Editing an antibody Fv against a Tardiphaga DUF6894 protein

The target is a DUF6894 domain-containing protein from an unclassified Tardiphaga, or possibly one domain of it. The site spans strands, loops and a helical face, and the binder is an antibody Fv.

Target sequence: MPLFYFHLVAARATVLDEDGIRLADREKALAYARDLMDELARSVKTTGSVIVVENDDDGEMFEVPPLGPSH

Starting Fv: VH: QVHLVQSGAEVKKPGASVKVSCKASGYISTTSQLHWVRQAPGQRLEWMGWIRPHVGQTRYSQKFQDRVTITRDTSASTAYMELSSLRSEDTAVYYCALLLGRFIPDGSIIWGQGTMVTVSS VL: DIVMTQSPDSLAVSLGERATINCKSSQNLYDLFFEESYLAWYQQKPGQPPKLLFYWASTRASGVPDRFSGSGSGTDFTLTISSLQAEDVAVYYCHQYYRSVWTFGGGTKVEIK

Predicted starting complex, target first:
Amino acid sequence: MPLFYFHLVAARATVLDEDGIRLADREKALAYARDLMDELARSVKTTGSVIVVENDDDGEMFEVPPLGPSH
Amino acid sequence: QVHLVQSGAEVKKPGASVKVSCKASGYISTTSQLHWVRQAPGQRLEWMGWIRPHVGQTRYSQKFQDRVTITRDTSASTAYMELSSLRSEDTAVYYCALLLGRFIPDGSIIWGQGTMVTVSS
Amino acid sequence: DIVMTQSPDSLAVSLGERATINCKSSQNLYDLFFEESYLAWYQQKPGQPPKLLFYWASTRASGVPDRFSGSGSGTDFTLTISSLQAEDVAVYYCHQYYRSVWTFGGGTKVEIK
Repeated sequence: MPLFYFHLVAARATVLDEDGIRLADREKALAYARDLMDELARSVKTTGSVIVVENDDDGEMFEVPPLGPSH
Repeated sequence: QVHLVQSGAEVKKPGASVKVSCKASGYISTTSQLHWVRQAPGQRLEWMGWIRPHVGQTRYSQKFQDRVTITRDTSASTAYMELSSLRSEDTAVYYCALLLGRFIPDGSIIWGQGTMVTVSS
Repeated sequence: DIVMTQSPDSLAVSLGERATINCKSSQNLYDLFFEESYLAWYQQKPGQPPKLLFYWASTRASGVPDRFSGSGSGTDFTLTISSLQAEDVAVYYCHQYYRSVWTFGGGTKVEIK
């Protein structure tokens, strides 16, 4: 299974995922990133934050932006 | 509200293994971590490792990594900690503790009642 | 591993008087992203699991009396009981949960003088 990292990225800070998670494919990684975003939506400090998903096996990286167009 | 219920007390001989269960009632998020922590009589709390129950990922303390195995049964909402090659120094109360979500800590650490494991000849 | 050092190891305090417990970490527990320190305080009575008092160093857990306060940031943290009551006799632990690896302080036993 590929190893995916889920990094938190904002304008002033980045939290690197040091552990990673082995998931079957990109669709599973996107689902997990969405679960992380849902959790972060309950925090006042997450405005403008994204999850950057890194696939360690092939070096692919992609952003997962916050859901929801408005409050 | 999540509650953690652990299996009953165990008495073991040196060299045996013990497997403690921790059953969760209620919703556990996909980002939650379930930790195992022990406390020998009169000593501090000692972290053993964790599992992310929904994905099965584990991490172990360097001290325990060669003797501990943490698993789960998602259909039973239950995690397990198995400690092998038991010694008298492993006599302790073993706790499971649930970190609800990665980032939102309000009420986020929920403890099981503890399981006494006694290792004696 | 991040080493957590508590002082004192034990403390005898008269009823109604102030109890102060200190905790130092070997590494900075402050997270710039969340702007919080990954430090929790627990109360533990004999035969019971730890009871959460504070997280984020100073955020009060539900049901914790107002006489308890948590303070500090980074590496130096304090738990204060402003007016000790009989039910406050316990061992108190600090706990770092920076990243996913946990470590605990050695504990401070609080007794009535």

Structures and binding changes alike come from computation, not measurement. Residues are numbered sequentially along each chain, without an antibody numbering scheme.

At the outset, heavy-chain CDR-H1 and CDR-H3 lie against the target's helical face around Asp35 and Glu39. CDR-H2 and light-chain CDR-L3 meet the target loop from Glu18 to Ile21, while CDR-L1 reaches the strands around Leu8. Each mutant is made from the current lead and compared with it.

1. Introduce heavy-chain G101Q and what you get is a predicted decline in binding. Gly101, in CDR-H3, only grazes target Glu39. The glutamine mutant cannot be placed reliably, so there are no new contacts to interpret. The loop may need glycine's small size or backbone freedom here, and the starting design stays the lead.

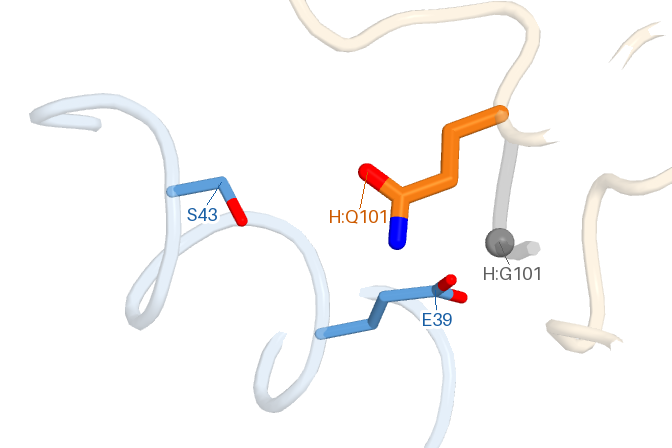
Heavy-chain G101Q near target Glu39 and Ser43, with the old side chain in gray, the new one in orange and target residues in blue. In every panel, a dashed line is a polar contact in that particular model; the text follows the consensus of the predictions, so the two can differ.

2. The binder bearing heavy-chain Q33K is predicted to outperform the current lead by a wide margin. Gln33, in CDR-H1, has no lasting contact with the target, whereas the lysine forms a salt bridge with target Asp19. Heavy-chain Trp50 now packs against that aspartate, heavy-chain Arg52 hydrogen bonds to target Tyr32, and light-chain Phe33 reaches target Lys45. The likely benefit is that an idle position now supplies a complementary charge to the acidic loop. This edit is carried forward.

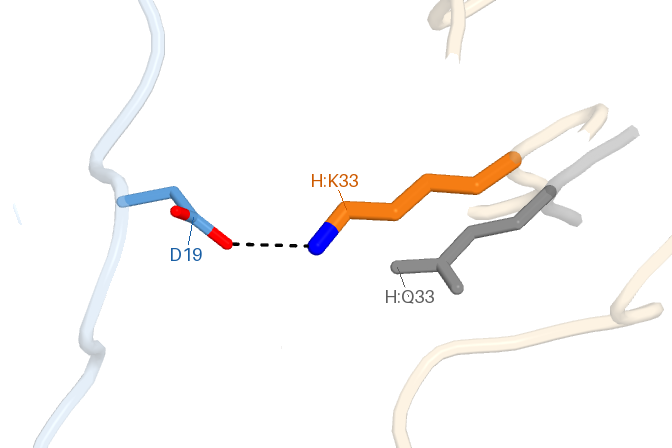
Heavy-chain Q33K beside target Asp19.

3. Scoring heavy-chain F103N suggests much poorer binding. The CDR-H3 phenylalanine lies against target Leu8, Leu36, Glu39, Leu40 and Ile51, and its backbone hydrogen bonds to Glu39. Asparagine just brushes Glu39 and Leu40, and the neighbouring heavy-chain Arg102 loses its own backbone bond to Glu39. A small polar amide is presumably a poor substitute for a ring in this largely hydrophobic patch.

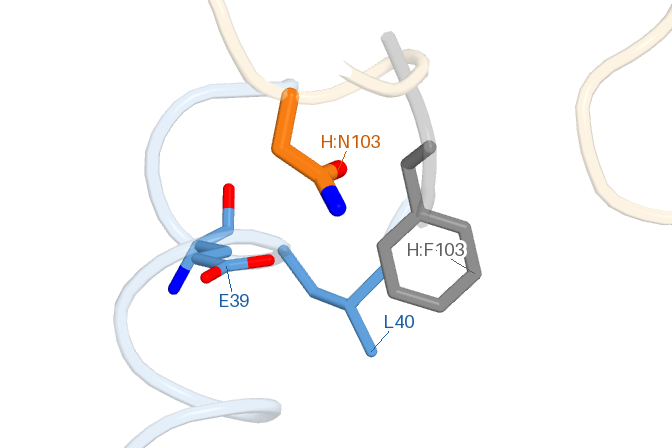
Heavy-chain F103N with target Glu39 and Leu40, the old binder laid onto the new pose.

4. The complex with the heavy-chain P105I mutant is predicted to be weaker than the current lead's. Neither proline nor isoleucine keeps a steady target contact at this CDR-H3 position. The losses are nearby: heavy-chain Arg102 gives up a salt bridge with target Asp17, and heavy-chain Phe103 loses its packing on target Leu36 and its backbone bond to Glu39. That suggests an indirect effect, with the branched side chain altering how the loop sits.

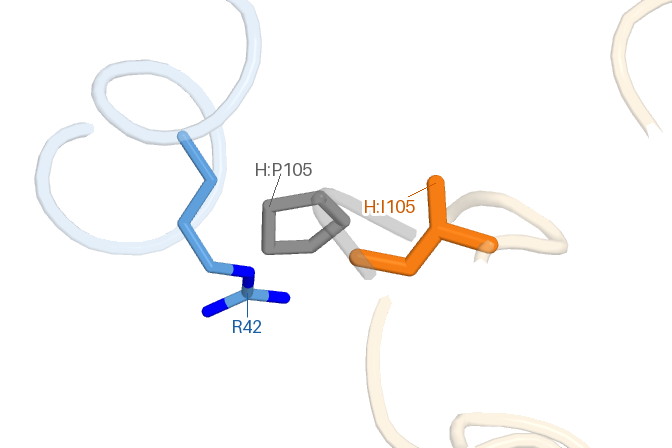
Heavy-chain P105I near target Arg42, the old binder laid onto the new pose.

5. Introduce light-chain S100K and the model gives a steep decline in binding. Ser100, in CDR-L3, hydrogen bonds to target Asp19 and, through a backbone bond, to Glu18. Lysine keeps neither bond and merely rests against Glu18, while heavy-chain Trp50 comes off Asp19. A positive charge looks attractive beside two carboxylates, but it forms no salt bridge here, and the short hydroxyl seems to fit the space better.

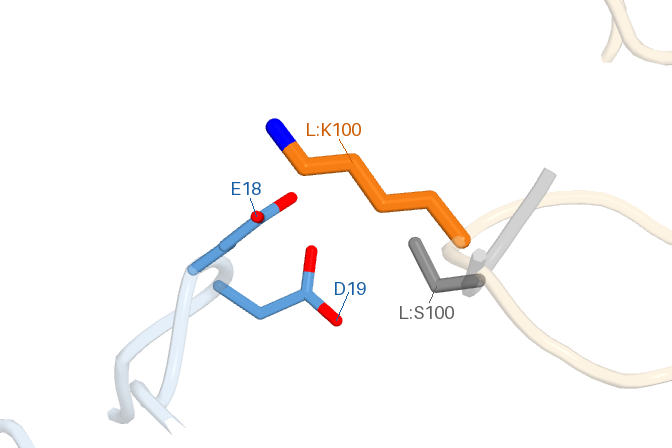
Light-chain S100K beside target Glu18 and Asp19.

6. The binder bearing heavy-chain R102Q is expected to outperform the current lead. Arg102, in CDR-H3, forms a salt bridge with target Asp17, packs on Leu36, and hydrogen bonds to the backbone of Phe6 and through its own backbone to Glu39. Glutamine trades the salt bridge for hydrogen bonds to Asp17 and Tyr32 and keeps those other contacts. Heavy-chain Phe103 also gains target Val15, and heavy-chain Pro105 settles against Glu39, although light-chain Glu35 loses a salt bridge with target Lys45. A shorter, neutral amide may be easier to bury here than a guanidinium group. The edit joins Q33K in the lead.

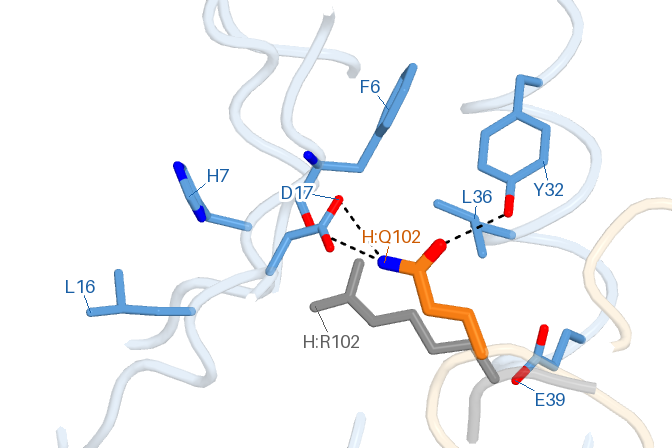
Heavy-chain R102Q among target Phe6, Asp17, Tyr32, Leu36 and Glu39.

7. Scoring light-chain L32M suggests essentially unchanged binding. Leucine and methionine both just skim target Arg12 and Ala13 from CDR-L1. Exchanging similar hydrophobic side chains at the rim apparently matters little, and the lead keeps its leucine.

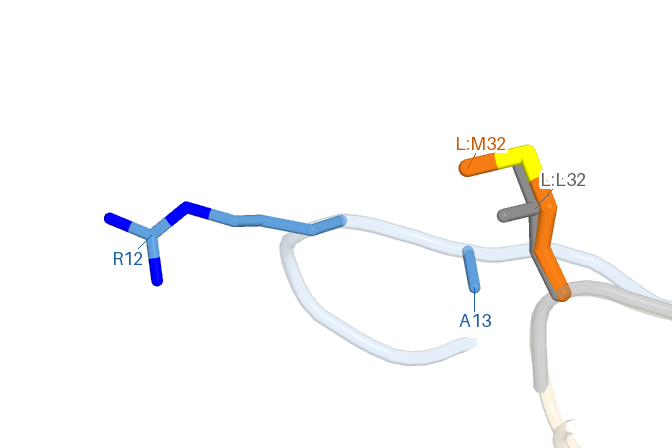
Light-chain L32M near target Arg12 and Ala13.

8. The heavy-chain P105R mutant is predicted to bind about as tightly as the current lead. Proline's packing on target Glu39 gives way to an arginine close to the like charge of target Arg42. Heavy-chain Gln102 loses its bonds to target Phe6 and Asp17, and light-chain Arg99 replaces heavy-chain Arg59 in a salt bridge with target Glu18. These contacts do not readily explain an even result. Proline is evidently replaceable in this background, but it stays.

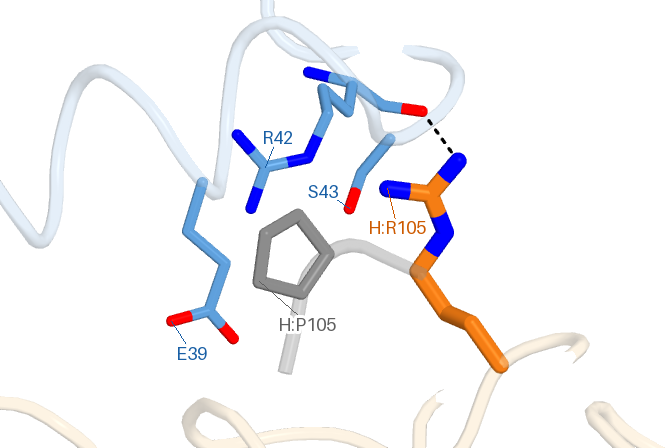
Heavy-chain P105R near target Glu39, Arg42 and Ser43, the old binder laid onto the new pose.

9. Introduce light-chain F34I and predicted binding falls sharply. Phe34, in CDR-L1, packs on target Leu8 and Leu40 and makes a backbone hydrogen bond to Lys45. Isoleucine retains only the backbone bond, and heavy-chain Phe103 loses Leu40 as well. Being hydrophobic seems insufficient: the ring's reach probably lets the two chains cover this patch together.

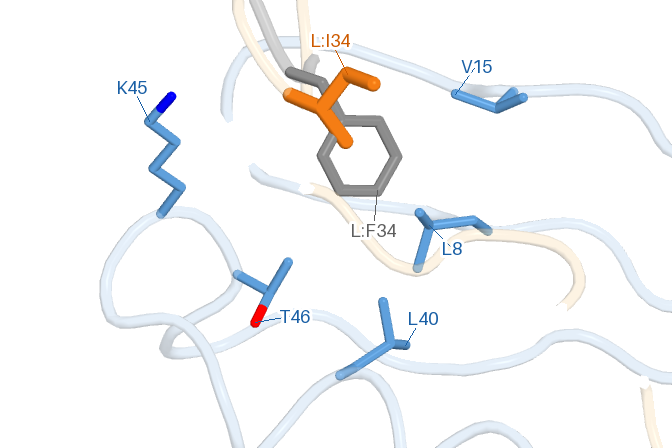
Light-chain F34I with target Leu8, Val15, Leu40, Lys45 and Thr46.

10. The binder bearing heavy-chain R52I underperforms the current lead in the prediction. From CDR-H2, Arg52 packs along target Ile21 and hydrogen bonds to Tyr32 and the backbone of Gly20. Isoleucine preserves the packing but cannot make those bonds. Heavy-chain Lys33 also loses its salt bridge with target Asp19, and heavy-chain Gln57 its bond to Gly20. New packing by heavy-chain Val55 apparently does not make up for the disrupted polar network.

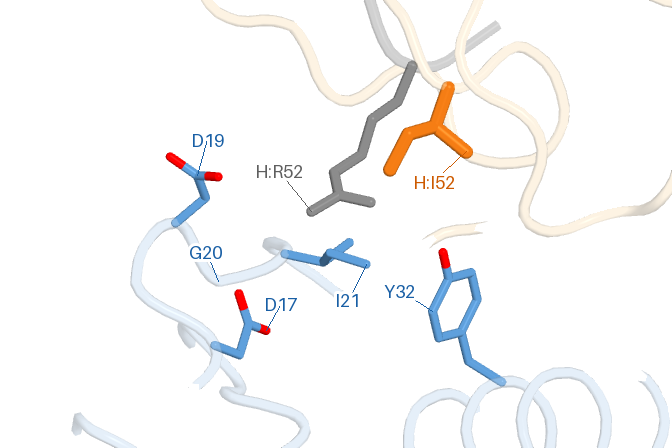
Heavy-chain R52I with target Asp19, Gly20, Ile21 and Tyr32.

11. Scoring light-chain R99S suggests no real change in binding. In the current lead this CDR-L3 arginine lies against target Glu18 without a salt bridge, and serine offers a hydrogen bond to the same residue. Heavy-chain Gln102 loses its bond to target Phe6 at no apparent net cost. The positive charge seems dispensable, but with nothing gained, the edit is not kept.

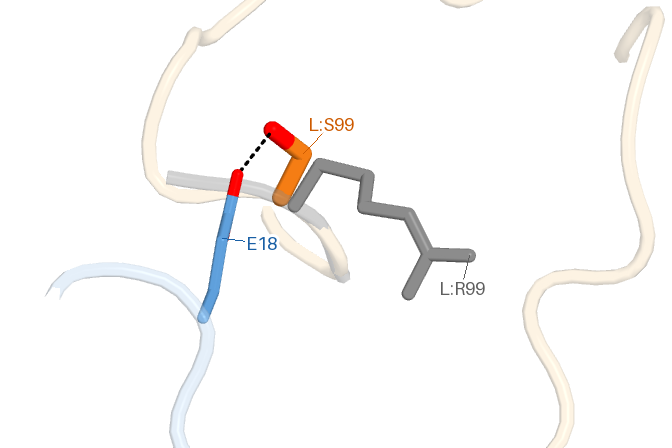
Light-chain R99S beside target Glu18.

12. The complex with the heavy-chain T30V mutant is modelled as far weaker than the current lead's. Thr30, in CDR-H1, hydrogen bonds to target Asp35, while valine packs on Asp35 and Tyr32. The two side chains have nearly the same shape and no other contact is lost, which points to the hydroxyl. Putting a methyl group in its place probably leaves the carboxylate partly covered and short of a partner.

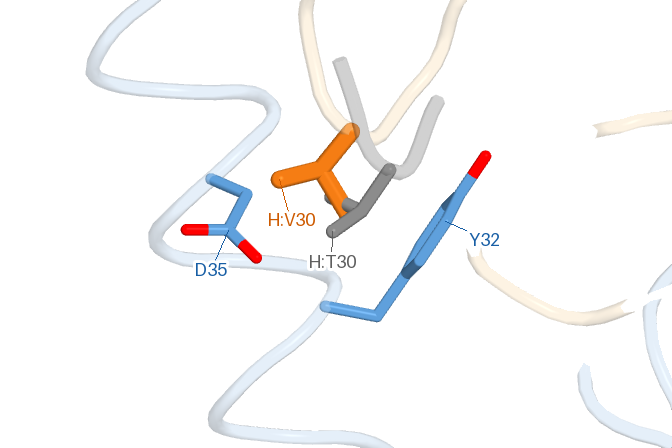
Heavy-chain T30V beside target Tyr32 and Asp35.

13. Introduce heavy-chain G101S and what you get is a large predicted drop in binding. Where glycine hardly meets target Glu39, serine hydrogen bonds to it. Next door, however, heavy-chain Gln102 loses its hold on target Phe6 and Leu36, and heavy-chain Arg52 loses target Tyr32. Taken with the glutamine mutant, this suggests that even a small side chain here disturbs the seating of CDR-H3, at a cost the new bond cannot repay.

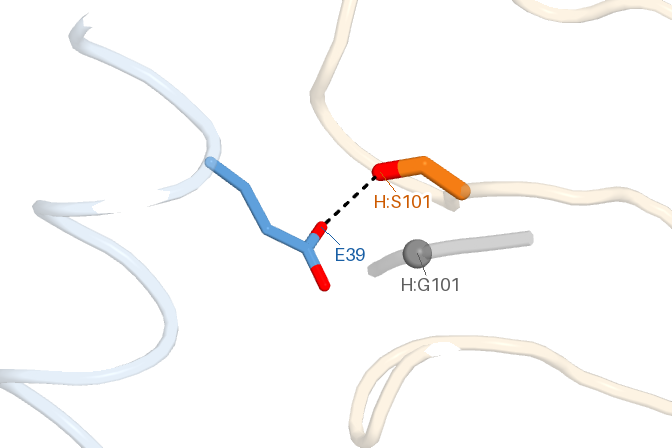
Heavy-chain G101S beside target Glu39.

14. The binder bearing heavy-chain Q57Y is predicted to fall well short of the current lead. Gln57, in CDR-H2, hydrogen bonds to the backbone of target Gly20. Tyrosine instead lies across Gly20, Ile21 and Arg22, and the salt bridge to target Glu18 passes from heavy-chain Arg59 to light-chain Arg99. Broader packing seems a poor exchange for a well-placed bond to the loop backbone.

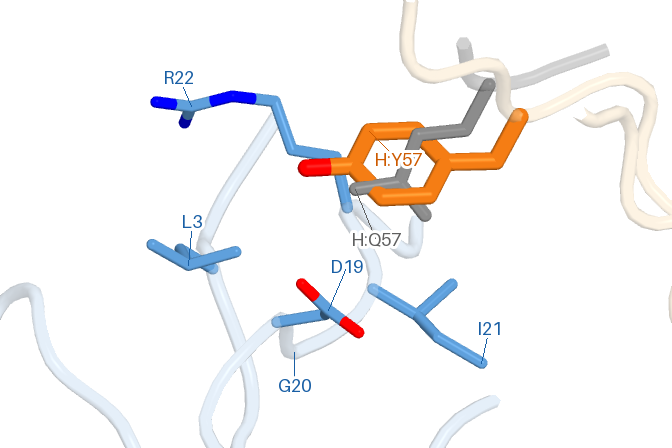
Heavy-chain Q57Y against target Gly20, Ile21 and Arg22.

15. Scoring heavy-chain Q57R suggests much poorer binding. Arginine could in principle donate a hydrogen bond to target Gly20, as glutamine does, but the mutant has no dependable pose, so the contacts cannot explain the result. Both larger replacements fare badly, which is consistent with a position that suits glutamine's size.

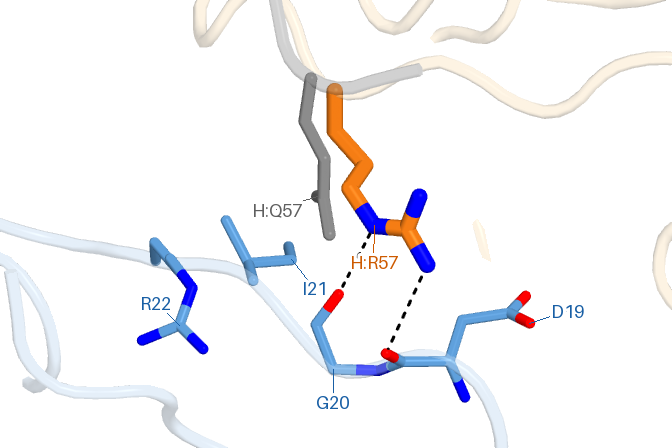
Heavy-chain Q57R near target Asp19, Gly20, Ile21 and Arg22.

16. The heavy-chain R52G mutant is expected to bind far less tightly than the current lead. Glycine gives up all of arginine's contacts with target Gly20, Ile21 and Tyr32. The rest of CDR-H2 shifts too, with Val55 leaving target Ile21, Gln57 losing target Gly20, and His54 meeting target Leu23 and Tyr32. The penalty is larger than for isoleucine, which kept the Ile21 packing, so arginine's aliphatic stem and polar tip probably both contribute.

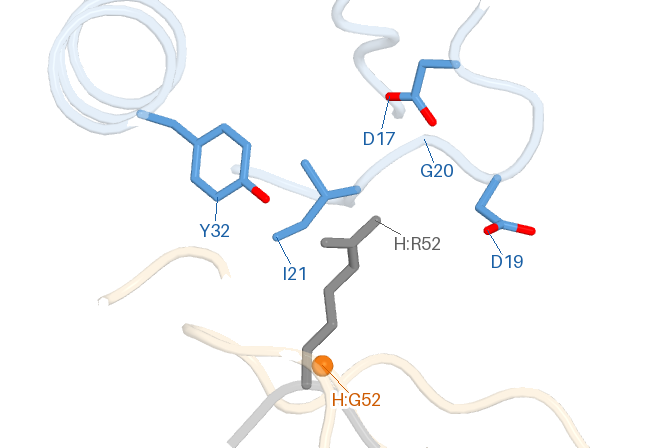
Heavy-chain R52G with target Asp19, Gly20, Ile21 and Tyr32.

17. Introduce light-chain S100K, now with R102Q in place, and the prediction is a steep decline in binding. Lysine again replaces serine's hydrogen bonds to target Glu18 and Asp19 with simple packing on Glu18. This time heavy-chain Arg59 loses its salt bridge with Glu18, and heavy-chain Gln102 its bonds to target Phe6 and Asp17. The surrounding losses differ between the two backgrounds, so the serine's own bonds are the likeliest common cause.

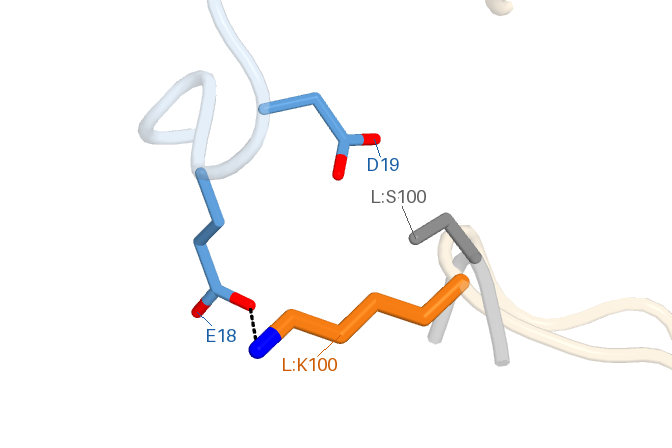
Light-chain S100K in the R102Q background, beside target Glu18 and Asp19.

The best design overall carries heavy-chain Q33K and R102Q. It is predicted to bind far better than the starting Fv, with moderate confidence in the modelled interface.

Final Fv: VH: QVHLVQSGAEVKKPGASVKVSCKASGYISTTSKLHWVRQAPGQRLEWMGWIRPHVGQTRYSQKFQDRVTITRDTSASTAYMELSSLRSEDTAVYYCALLLGQFIPDGSIIWGQGTMVTVSS VL: DIVMTQSPDSLAVSLGERATINCKSSQNLYDLFFEESYLAWYQQKPGQPPKLLFYWASTRASGVPDRFSGSGSGTDFTLTISSLQAEDVAVYYCHQYYRSVWTFGGGTKVEIK

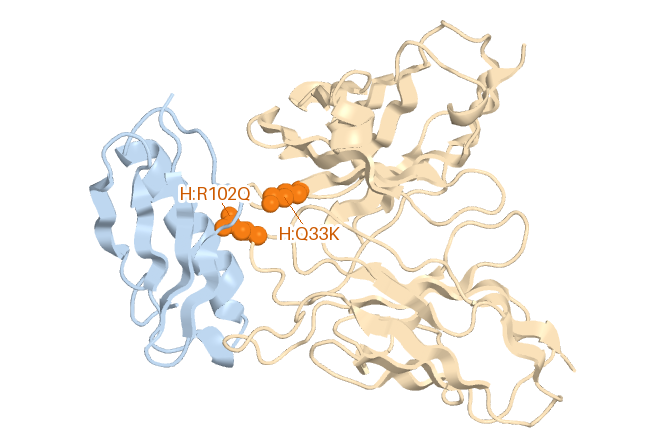
The whole final complex, with the target in pale blue, the binder in pale orange and the side chains that differ from the start as orange spheres.

The predictions favor aromatic rings at heavy-chain 103 and light-chain 34, covering the target's hydrophobic patch around Leu8 and Leu40. Along the acidic loop they favor precisely placed polar groups: lysine at heavy-chain 33 and serine at light-chain 100 for target Asp19, and arginine at heavy-chain 52 and glutamine at heavy-chain 57 for the backbone of target Gly20. Target Asp35 is best met by the hydroxyl of heavy-chain Thr30. In CDR-H3, glycine is preferred at 101, and glutamine over arginine at 102, between target Asp17 and Tyr32.

Light-chain 32 and 99 tolerate the substitutions tried, while heavy-chain 105 accepts arginine in one background and suffers with isoleucine in another. The predictions argue against shrinking the two rings, trading these hydrogen bonds for packing, adding a side chain at heavy-chain 101, or enlarging heavy-chain 57. They also argue against adding positive charge merely because the target loop is acidic: it is favored at heavy-chain 33, where it forms a salt bridge, and disfavored at light-chain 100, where it displaces hydrogen bonds.